# Shaping a nanobody against a UPF0235 protein

The target is UPF0235 protein F2940_03195 from an Actinomycetota bacterium, possibly a single domain of it: MNDPHLWWEGTATGMNLFVRVVPGAKKSEIAAITAEYVRIRLHAQAVEGQANAELLRFIAQWCNVRKSAVSLVNGEHARLKKVAIDGLYCPPDTTMF

The starting binder is a nanobody of 117 residues: QVQLQESGGGLVQAGGSLRLSCAASGSIFRFVAMGWYRQAPGKQRELVAVIMGRLKLYADSVKGRFTISRDNAKNTVYLQMDSLRPEDTAVYYCNAIDRRRPEEQYWGQGTQVTVSS

The two are predicted to dock like this:
């Protein structure tokens, strides 16, 4: 696995996203897409379990997939999180950014 | 079989410019993303720029100096490199990600860019 990565990568079963989260926002939204990660503001308190749950919900909504297709691969306690999305092989259209 | 052919590398003085080209052997619409990576001796390969649809993203170290672009008719992606610095010296690789099988990435052979003081 190469250390440098794009903000997403394809897998055999779908794709992974690399995400940085900022909890405590008024609404959940994509704040920015950089070369290496997506920055997401979350409408959740800065309590780790609540923030992770809202992250997965928001990503499922953004990608238009079932919540069960979205899971946290690693980074539960880290600022940079890796999120798997099963059954979606390319990210949603991001041309608005 | 997909082939990516880079060209345009060379020796240039600091502050100068180069344009790299990456020609694909077929339609670039096959790829969900194309981009440029670079690797200097003794360093890890790093992302430089990527184009995905209309989205263009750059590493922080090259923002404002490098521009990625695409010519769909020529199935070619370009990297315009301006205000070059000695630290931009590296082998530059073209990269493409298959739309249908995005776990598959394709790489060119690399083109050397050397920026002298």

The site is mostly loops. It takes in the target's N-terminal stretch up to Gly14, the segment from Ile33 to Glu36, and residues between Tyr89 and Thr94, with Trp8, Gly10 and Ile33 lying in strands. All structures and binding outcomes here are computed predictions, not measured results.

Nanobody residues are numbered sequentially along the chain, and CDR1, CDR2 and CDR3 are its binding loops. Each mutant is made from, and compared with, the working design, meaning the best so far. At the outset this is the starting nanobody, which the model cannot place on the target with confidence.

## CDR2 and CDR3

What happens with tyrosine in place of Arg54, phenylalanine in place of Leu55 and isoleucine in place of Leu57 in CDR2, plus serine in place of Pro102 in CDR3?

Result: The mutant is less likely to bind, by the model. Neither version has a reliable placement, so contacts cannot explain the difference.

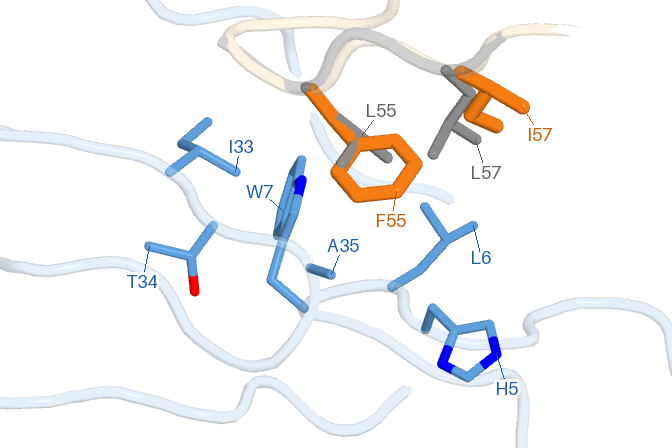
Phenylalanine for Leu55 and isoleucine for Leu57 near the target's Trp7 and Ile33, with the old binder laid onto the new pose, old side chains gray, new ones orange and target residues blue. Throughout, dashed lines are the polar contacts of just the one model drawn; the discussion ignores those that don't recur across predictions.

What about proline in place of Tyr58, in CDR2?

Result: Predicted affinity is higher, and this becomes the working design. The nanobody now has a defined position, although Pro58 only grazes the target's Ala35. Proline restricts the backbone, so it may act by shaping the neighbouring segment, where the binder's Leu57 rests against the target's Ile33, Thr34 and Ala35.

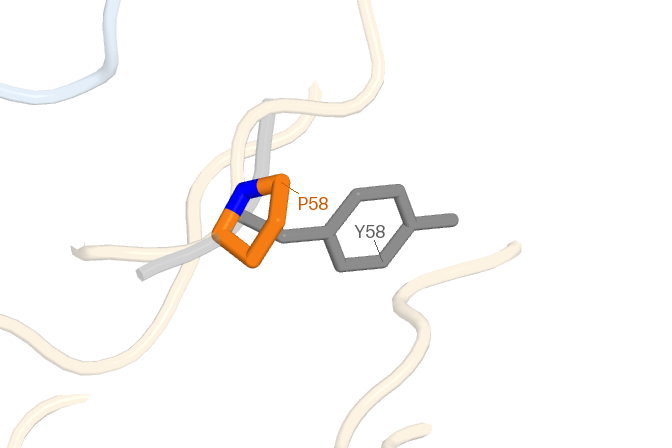
Proline for Tyr58, with no target residue near enough to be drawn.

How does a mutant fare with glutamate in place of Arg54, isoleucine in place of Leu55, leucine in place of Pro58 and threonine in place of Pro102?

Result: It is far less likely to bind, by the model, and its position becomes uncertain. Previously Arg54 brushed the target's Thr95, Leu55 lay on its Thr94, and Pro102 met its Trp8 and Tyr89. Giving up the proline at 58 may contribute, but four simultaneous swaps leave the cause open.

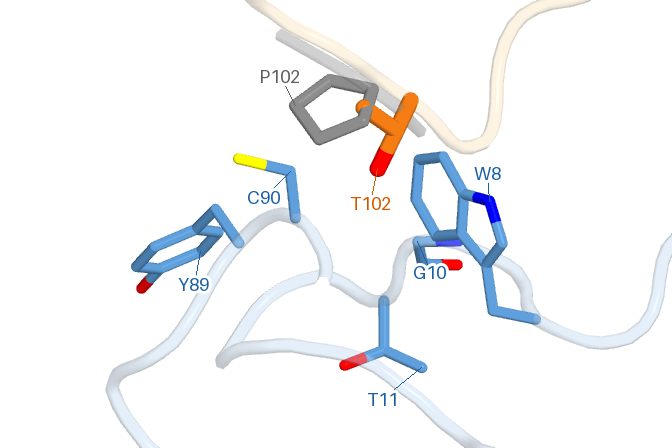
Threonine for Pro102 beside the target's Trp8 and Tyr89.

## Around the target's Trp8 and Ala35

Does isoleucine in place of Val32, in CDR1, make a difference?

Result: Predicted affinity is about the same, and valine stays. Both side chains sit against the target's Trp8 and Cys90. Both are branched hydrocarbons suited to a nonpolar surface, and the extra carbon finds no new partner.

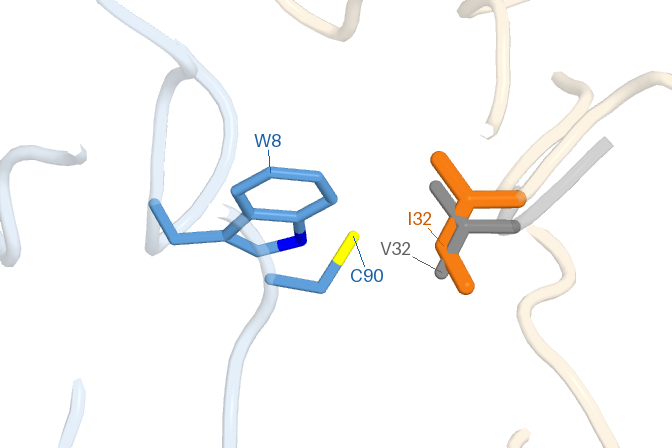
Isoleucine for Val32 beside the target's Trp8 and Cys90.

What follows from four CDR2 swaps: tyrosine in place of Val50, isoleucine in place of both Leu55 and Leu57, and valine in place of Pro58?

Result: The set is expected to hurt, and the model no longer settles on a placement. Val50 had been lying against the target's Leu6 and Ala35, where a tyrosine ring might not fit. However, both contacting leucines change shape and the proline goes too, so no single swap can be blamed.

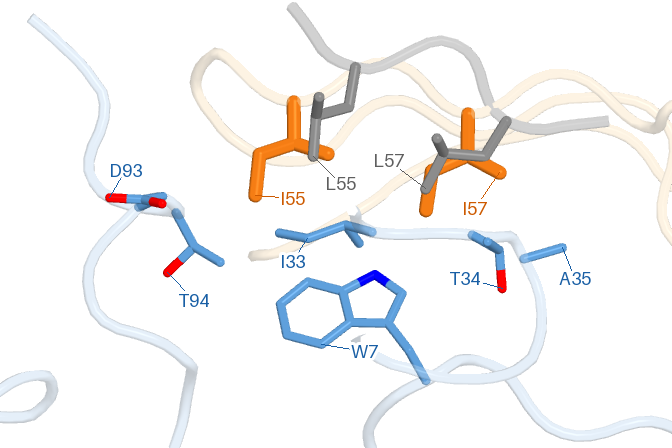
Isoleucine for Leu57 and Leu55 near the target's Ile33, Ala35 and Thr94.

What does tryptophan in place of Pro102 do in CDR3?

Result: Predicted affinity is much lower. Proline fitted against the target's Trp8 and Tyr89, while the tryptophan mutant has no dependable binding position. Another ring might seem a good match for two aromatic residues, but the space is probably too tight for it.

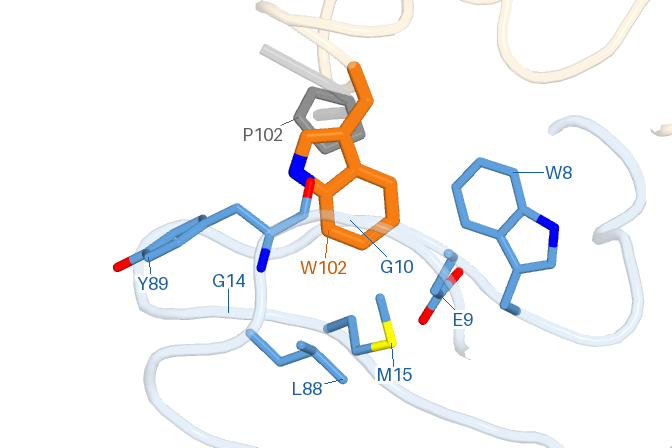
Tryptophan for Pro102 among the target's Trp8, Gly10 and Tyr89.

And phenylalanine in place of Ala59, in CDR2?

Result: This swap is expected to hurt badly. Alanine made light contact with the target's Ala35 and Glu36, and with phenylalanine the placement becomes doubtful. A light contact need not mean there is room to fill, and the ring may crowd this target loop.

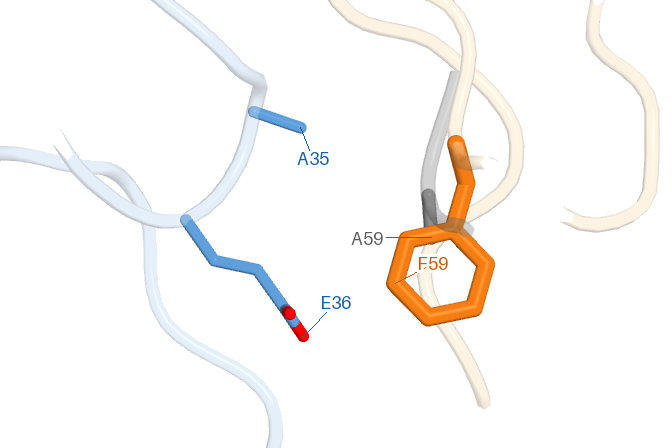
Phenylalanine for Ala59 next to the target's Ala35 and Glu36.

What comes of phenylalanine in place of Leu57, together with threonine in place of Pro102?

Result: The mutant is far more likely to bind, by the model, and both swaps enter the working design. Phe57 keeps the target's Ile33 and Ala35 and trades Thr34 for Trp7, a natural partner for an aromatic ring. Thr102 stays against the target's Trp8 and, where proline simply leaned on Tyr89, forms a hydrogen bond to that residue's backbone. Either could explain the gain. Threonine at 102 also appeared in an earlier, much poorer mutant, so its company evidently matters.

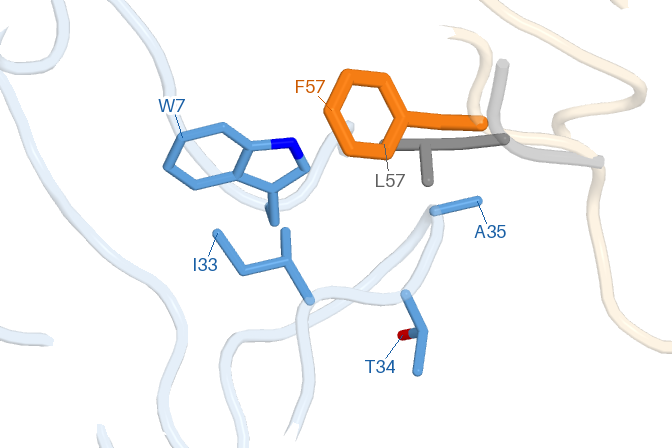
Phenylalanine for Leu57 beside the target's Trp7, Ile33 and Ala35.

## Across the three binding loops

Where do we land with isoleucine in place of Val32, lysine in place of Ala59, glutamine in place of Thr102 and threonine in place of Glu103?

Result: Predicted affinity is far lower. Positions 32 and 102 keep their contact with the target's Trp8, and 103 with its Thr11. Lys59 even forms a salt bridge with the target's Glu36, but Gln102 lacks the hydrogen bond to its Tyr89 backbone. That loss is one plausible cause, and the new charge pair is not enough to rescue the combination.

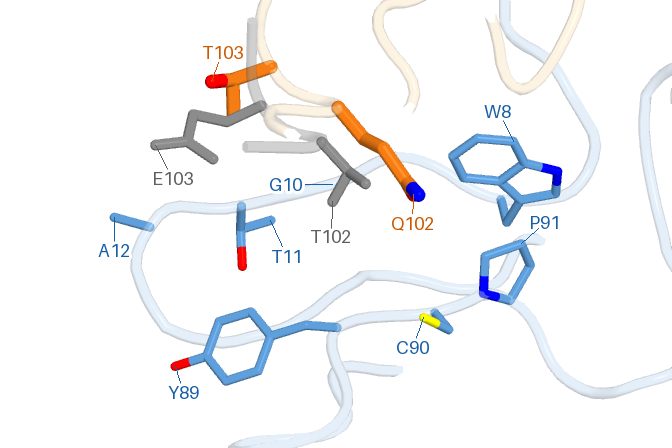
Glutamine for Thr102 and threonine for Glu103 near the target's Trp8, Thr11 and Tyr89.

How does CDR2 respond to aspartate in place of Leu55 and histidine in place of Pro58?

Result: The mutant is about as likely to bind, by the model, and the working design is unchanged. Leu55, in this design, rests on the target's Met96 and Phe97. Aspartate instead meets its Thr94 and Thr95 and hydrogen-bonds to Thr94, but comes near the like charge of its Asp93, so gains and costs may cancel. His58 only skims the target's Ala35, as proline did, which suggests that proline is not indispensable here.

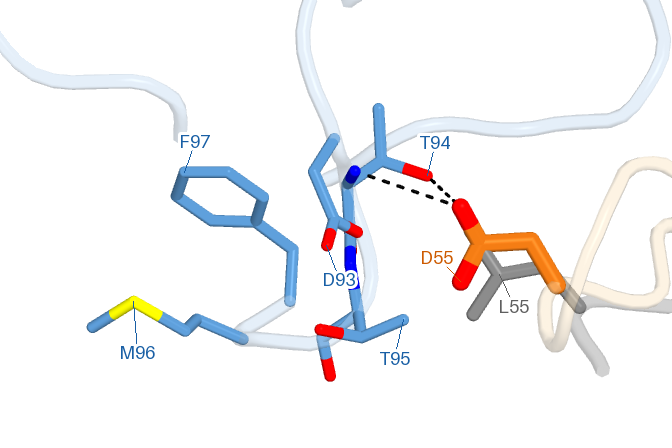
Aspartate for Leu55 near the target's Asp93, Thr94 and Thr95.

What if we put phenylalanine in place of Leu55, alanine in place of Phe57, tyrosine in place of Pro58 and tyrosine in place of Glu103?

Result: Together they are expected to hurt greatly, and no convincing placement remains. Alanine is too short to cover the target's Trp7, Ile33 and Ala35 as the ring did. Position 58 also reverts to its starting residue, and the side chain beside the target's Thr11 becomes bulky, so there are several suspects.

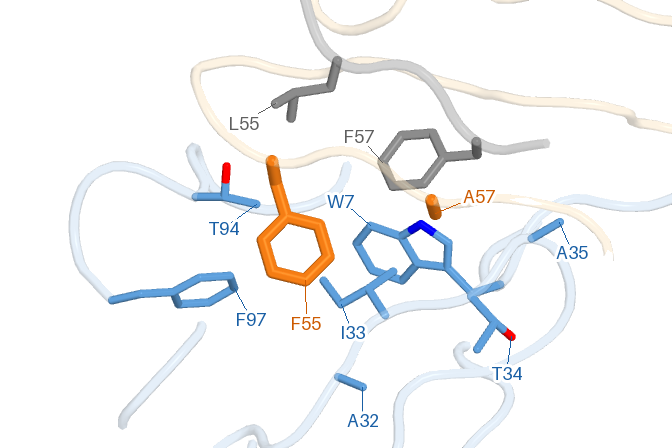
Alanine for Phe57 and phenylalanine for Leu55 near the target's Trp7, Ile33 and Phe97.

What is the effect of threonine in place of Val50 and aspartate in place of Glu103?

Result: Predicted affinity is lower. Position 50 still meets the target's Leu6 and position 103 its Thr11, so the contacts alone do not explain it. Threonine may pay for bringing a hydroxyl against a nonpolar leucine, or the shorter acid may fit less well.

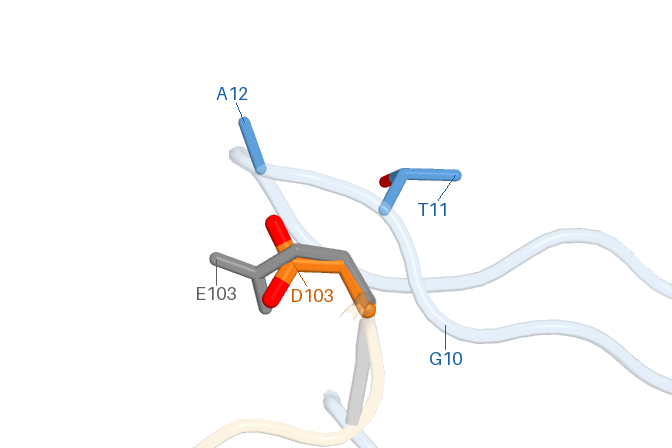
Aspartate for Glu103 beside the target's Gly10, Thr11 and Ala12.

What happens with serine in place of both Phe29 and Arg30 and isoleucine in place of Val32 in CDR1, plus valine in place of Glu104 in CDR3?

Result: This mutant is more likely to bind, by the model, and all four swaps are carried forward. Val32 had been touching only the target's Trp8 in this design, whereas Ile32 reaches Cys90 too. Positions 29, 30 and 104 have no lasting target contact before or after, though they could affect loop shape. Isoleucine alone was neutral earlier, so it cannot simply take the credit.

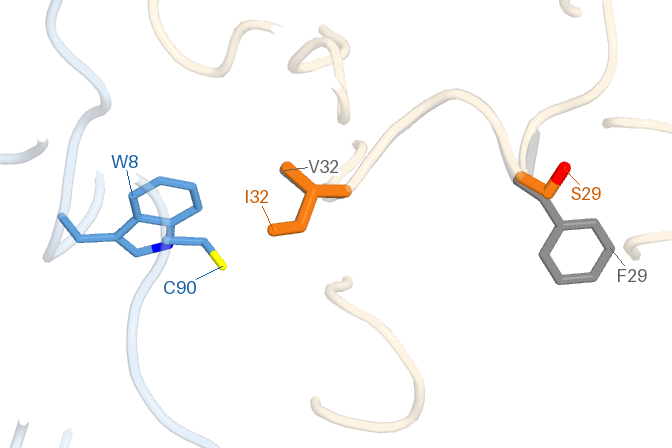
Isoleucine for Val32 and serine for Phe29, with the target's Trp8 and Cys90.

## Facing the target's Trp7, Trp8 and Thr11

What does glycine in place of Phe57 do to CDR2?

Result: Predicted affinity drops steeply, and the model loses confidence in the placement. Glycine has no side chain to lay on the target's Trp7, Ile33 and Ala35, and it also loosens the backbone. This lone swap supports the view that Phe57 is an anchor.

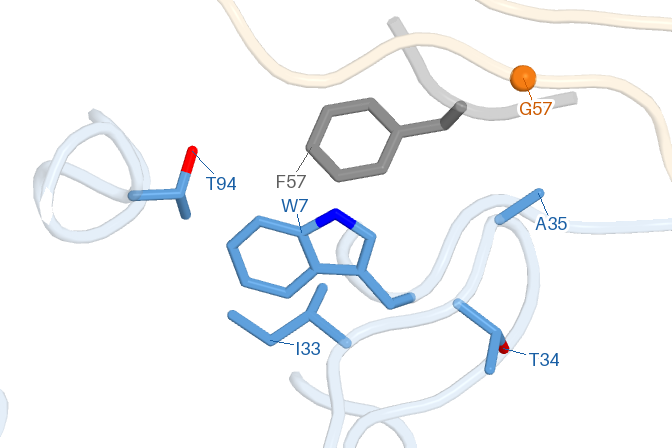
Glycine for Phe57 near the target's Trp7, Ile33 and Ala35.

How about asparagine in place of Ile32, in CDR1?

Result: The swap is expected to hurt a great deal. Asparagine keeps the target's Trp8 but loses Cys90. Elsewhere, the binder's Met52 gains the target's Trp7, and framework residue Arg45 lets go of the target's Pro4. Asparagine is close to isoleucine in size, so its polar amide is probably what suits this surface poorly.

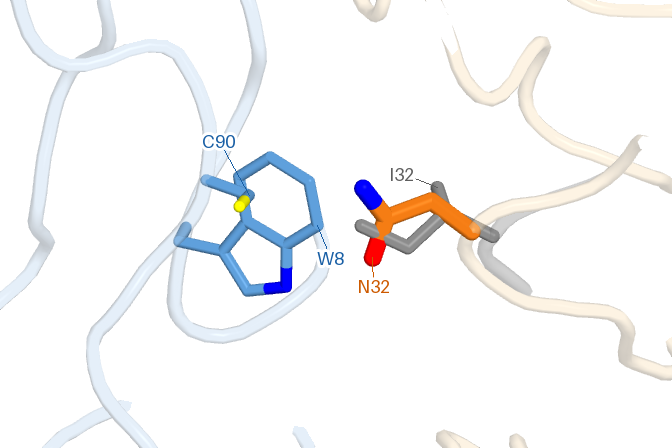
Asparagine for Ile32 beside the target's Trp8 and Cys90.

What do tyrosine in place of Met52 and glutamate in place of Pro58 bring to CDR2?

Result: The mutant is much less likely to bind, by the model, and has no trustworthy position. Met52 had nestled against the target's Trp8 and Pro91, where a flexible chain may fit better than a rigid ring. Glutamate adds a negative charge near the target loop bearing Glu36, which could also matter.

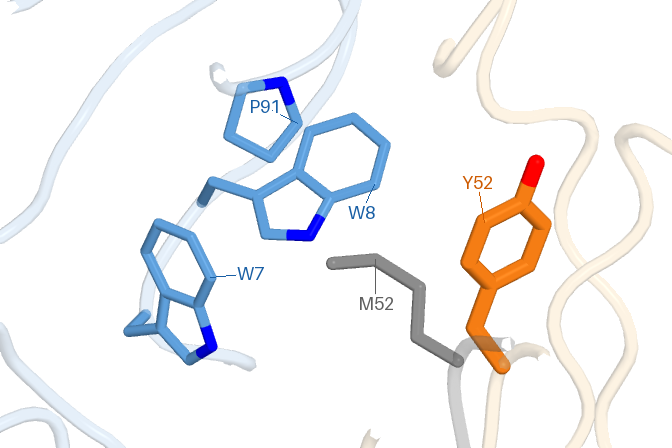
Tyrosine for Met52 near the target's Trp7, Trp8 and Pro91, with the mutant laid onto the earlier design's pose.

What is the outcome with tyrosine in place of Leu55 and serine in place of Phe57?

Result: Predicted affinity is lower. Ser57 retains only the target's Ala35. Leu55 had been on the target's Thr94, but Tyr55 reaches Trp7 and Ile33 and hydrogen-bonds to the backbone of Ile33 and Thr34. It appears to take over part of the phenylalanine's job, which may be why the loss is milder than with glycine at 57.

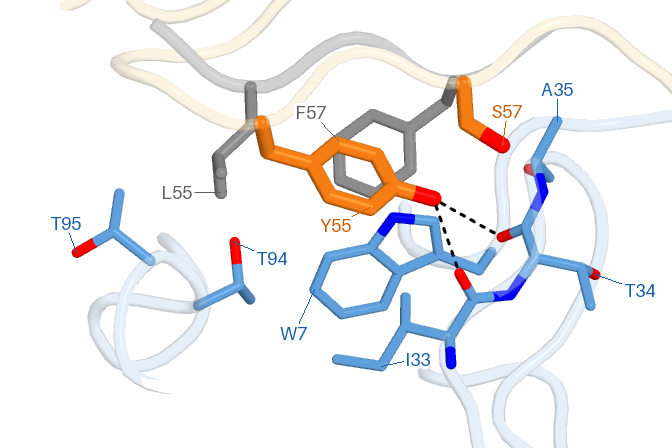
Tyrosine for Leu55 and serine for Phe57 near the target's Trp7, Ile33 and Thr34.

What results from valine in place of Ile32 with tryptophan in place of Met52?

Result: The pair is expected to hurt severely, and the placement turns uncertain. Both old side chains touched the target's Trp8, with Ile32 also on its Cys90 and Met52 on its Pro91. Valine served in earlier working designs, so crowding by tryptophan is the likelier cause, though it is not tested alone.

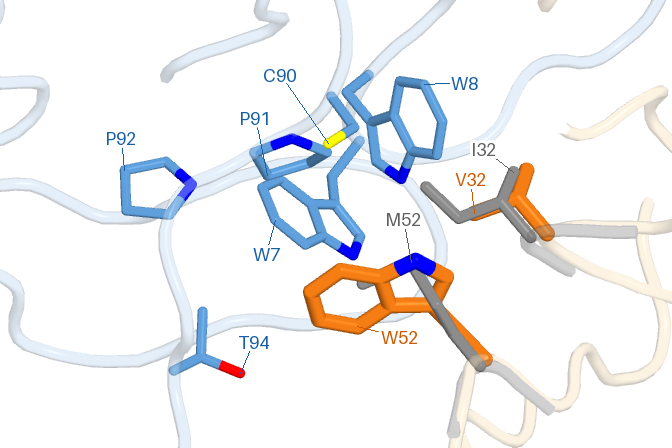
Tryptophan for Met52 and valine for Ile32 around the target's Trp8, Cys90 and Pro91.

What about tyrosine in place of Glu103, in CDR3?

Result: This mutant is far less likely to bind, by the model. Glutamate lay against the target's Thr11, and with tyrosine no reliable position is found. Mutants with threonine or aspartate here also fared worse, though alongside other swaps, so glutamate's length and flexibility may suit the spot.

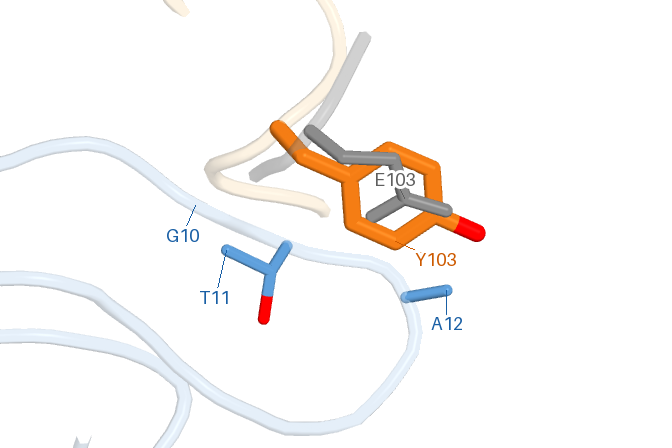
Tyrosine for Glu103 beside the target's Gly10, Thr11 and Ala12.

## The whole interface

The best design overall carries Ser29, Ser30, Ile32, Phe57, Pro58, Thr102 and Val104. The model places it confidently and finds it far more likely to bind than the starting nanobody.

Its sequence is: QVQLQESGGGLVQAGGSLRLSCAASGSISSFIAMGWYRQAPGKQRELVAVIMGRLKFPADSVKGRFTISRDNAKNTVYLQMDSLRPEDTAVYYCNAIDRRRTEVQYWGQGTQVTVSS

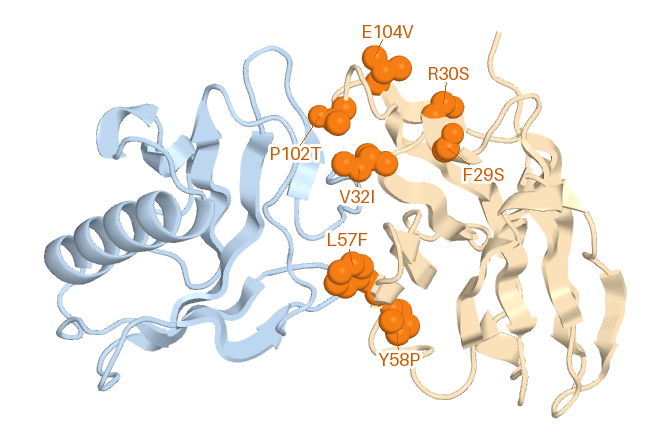
The final complex, with the target pale blue, the binder pale orange and side chains that differ from the start as orange spheres.

The predictions favor a close, largely nonpolar fit around the target's Trp8, supplied by the binder's Ile32, Met52, Ile97 and Thr102. Position 32 is best kept a branched hydrocarbon and 52 a flexible methionine. At 102 they favor a compact threonine that can hydrogen-bond to the backbone of the target's Tyr89, with Glu103 beside the target's Thr11.

They also favor an aromatic ring at binder position 57, covering the target's Trp7, Ile33 and Ala35, followed by proline rather than tyrosine at 58 and a small residue at 59. The binder's Val50 meets the target's Leu6, and Leu55, which seems more adaptable, meets its Thr94. The framework contributes through contacts that no swap tests directly: Tyr37 and Arg45 on the target's Pro4, Gln44 on its Met1, and Leu47 on its Leu6, Ala35 and Glu36.

The predictions argue against large rings at binder positions 59, 102 and 103, and probably at 52, against a polar amide at 32, and against shrinking the side chain at 57.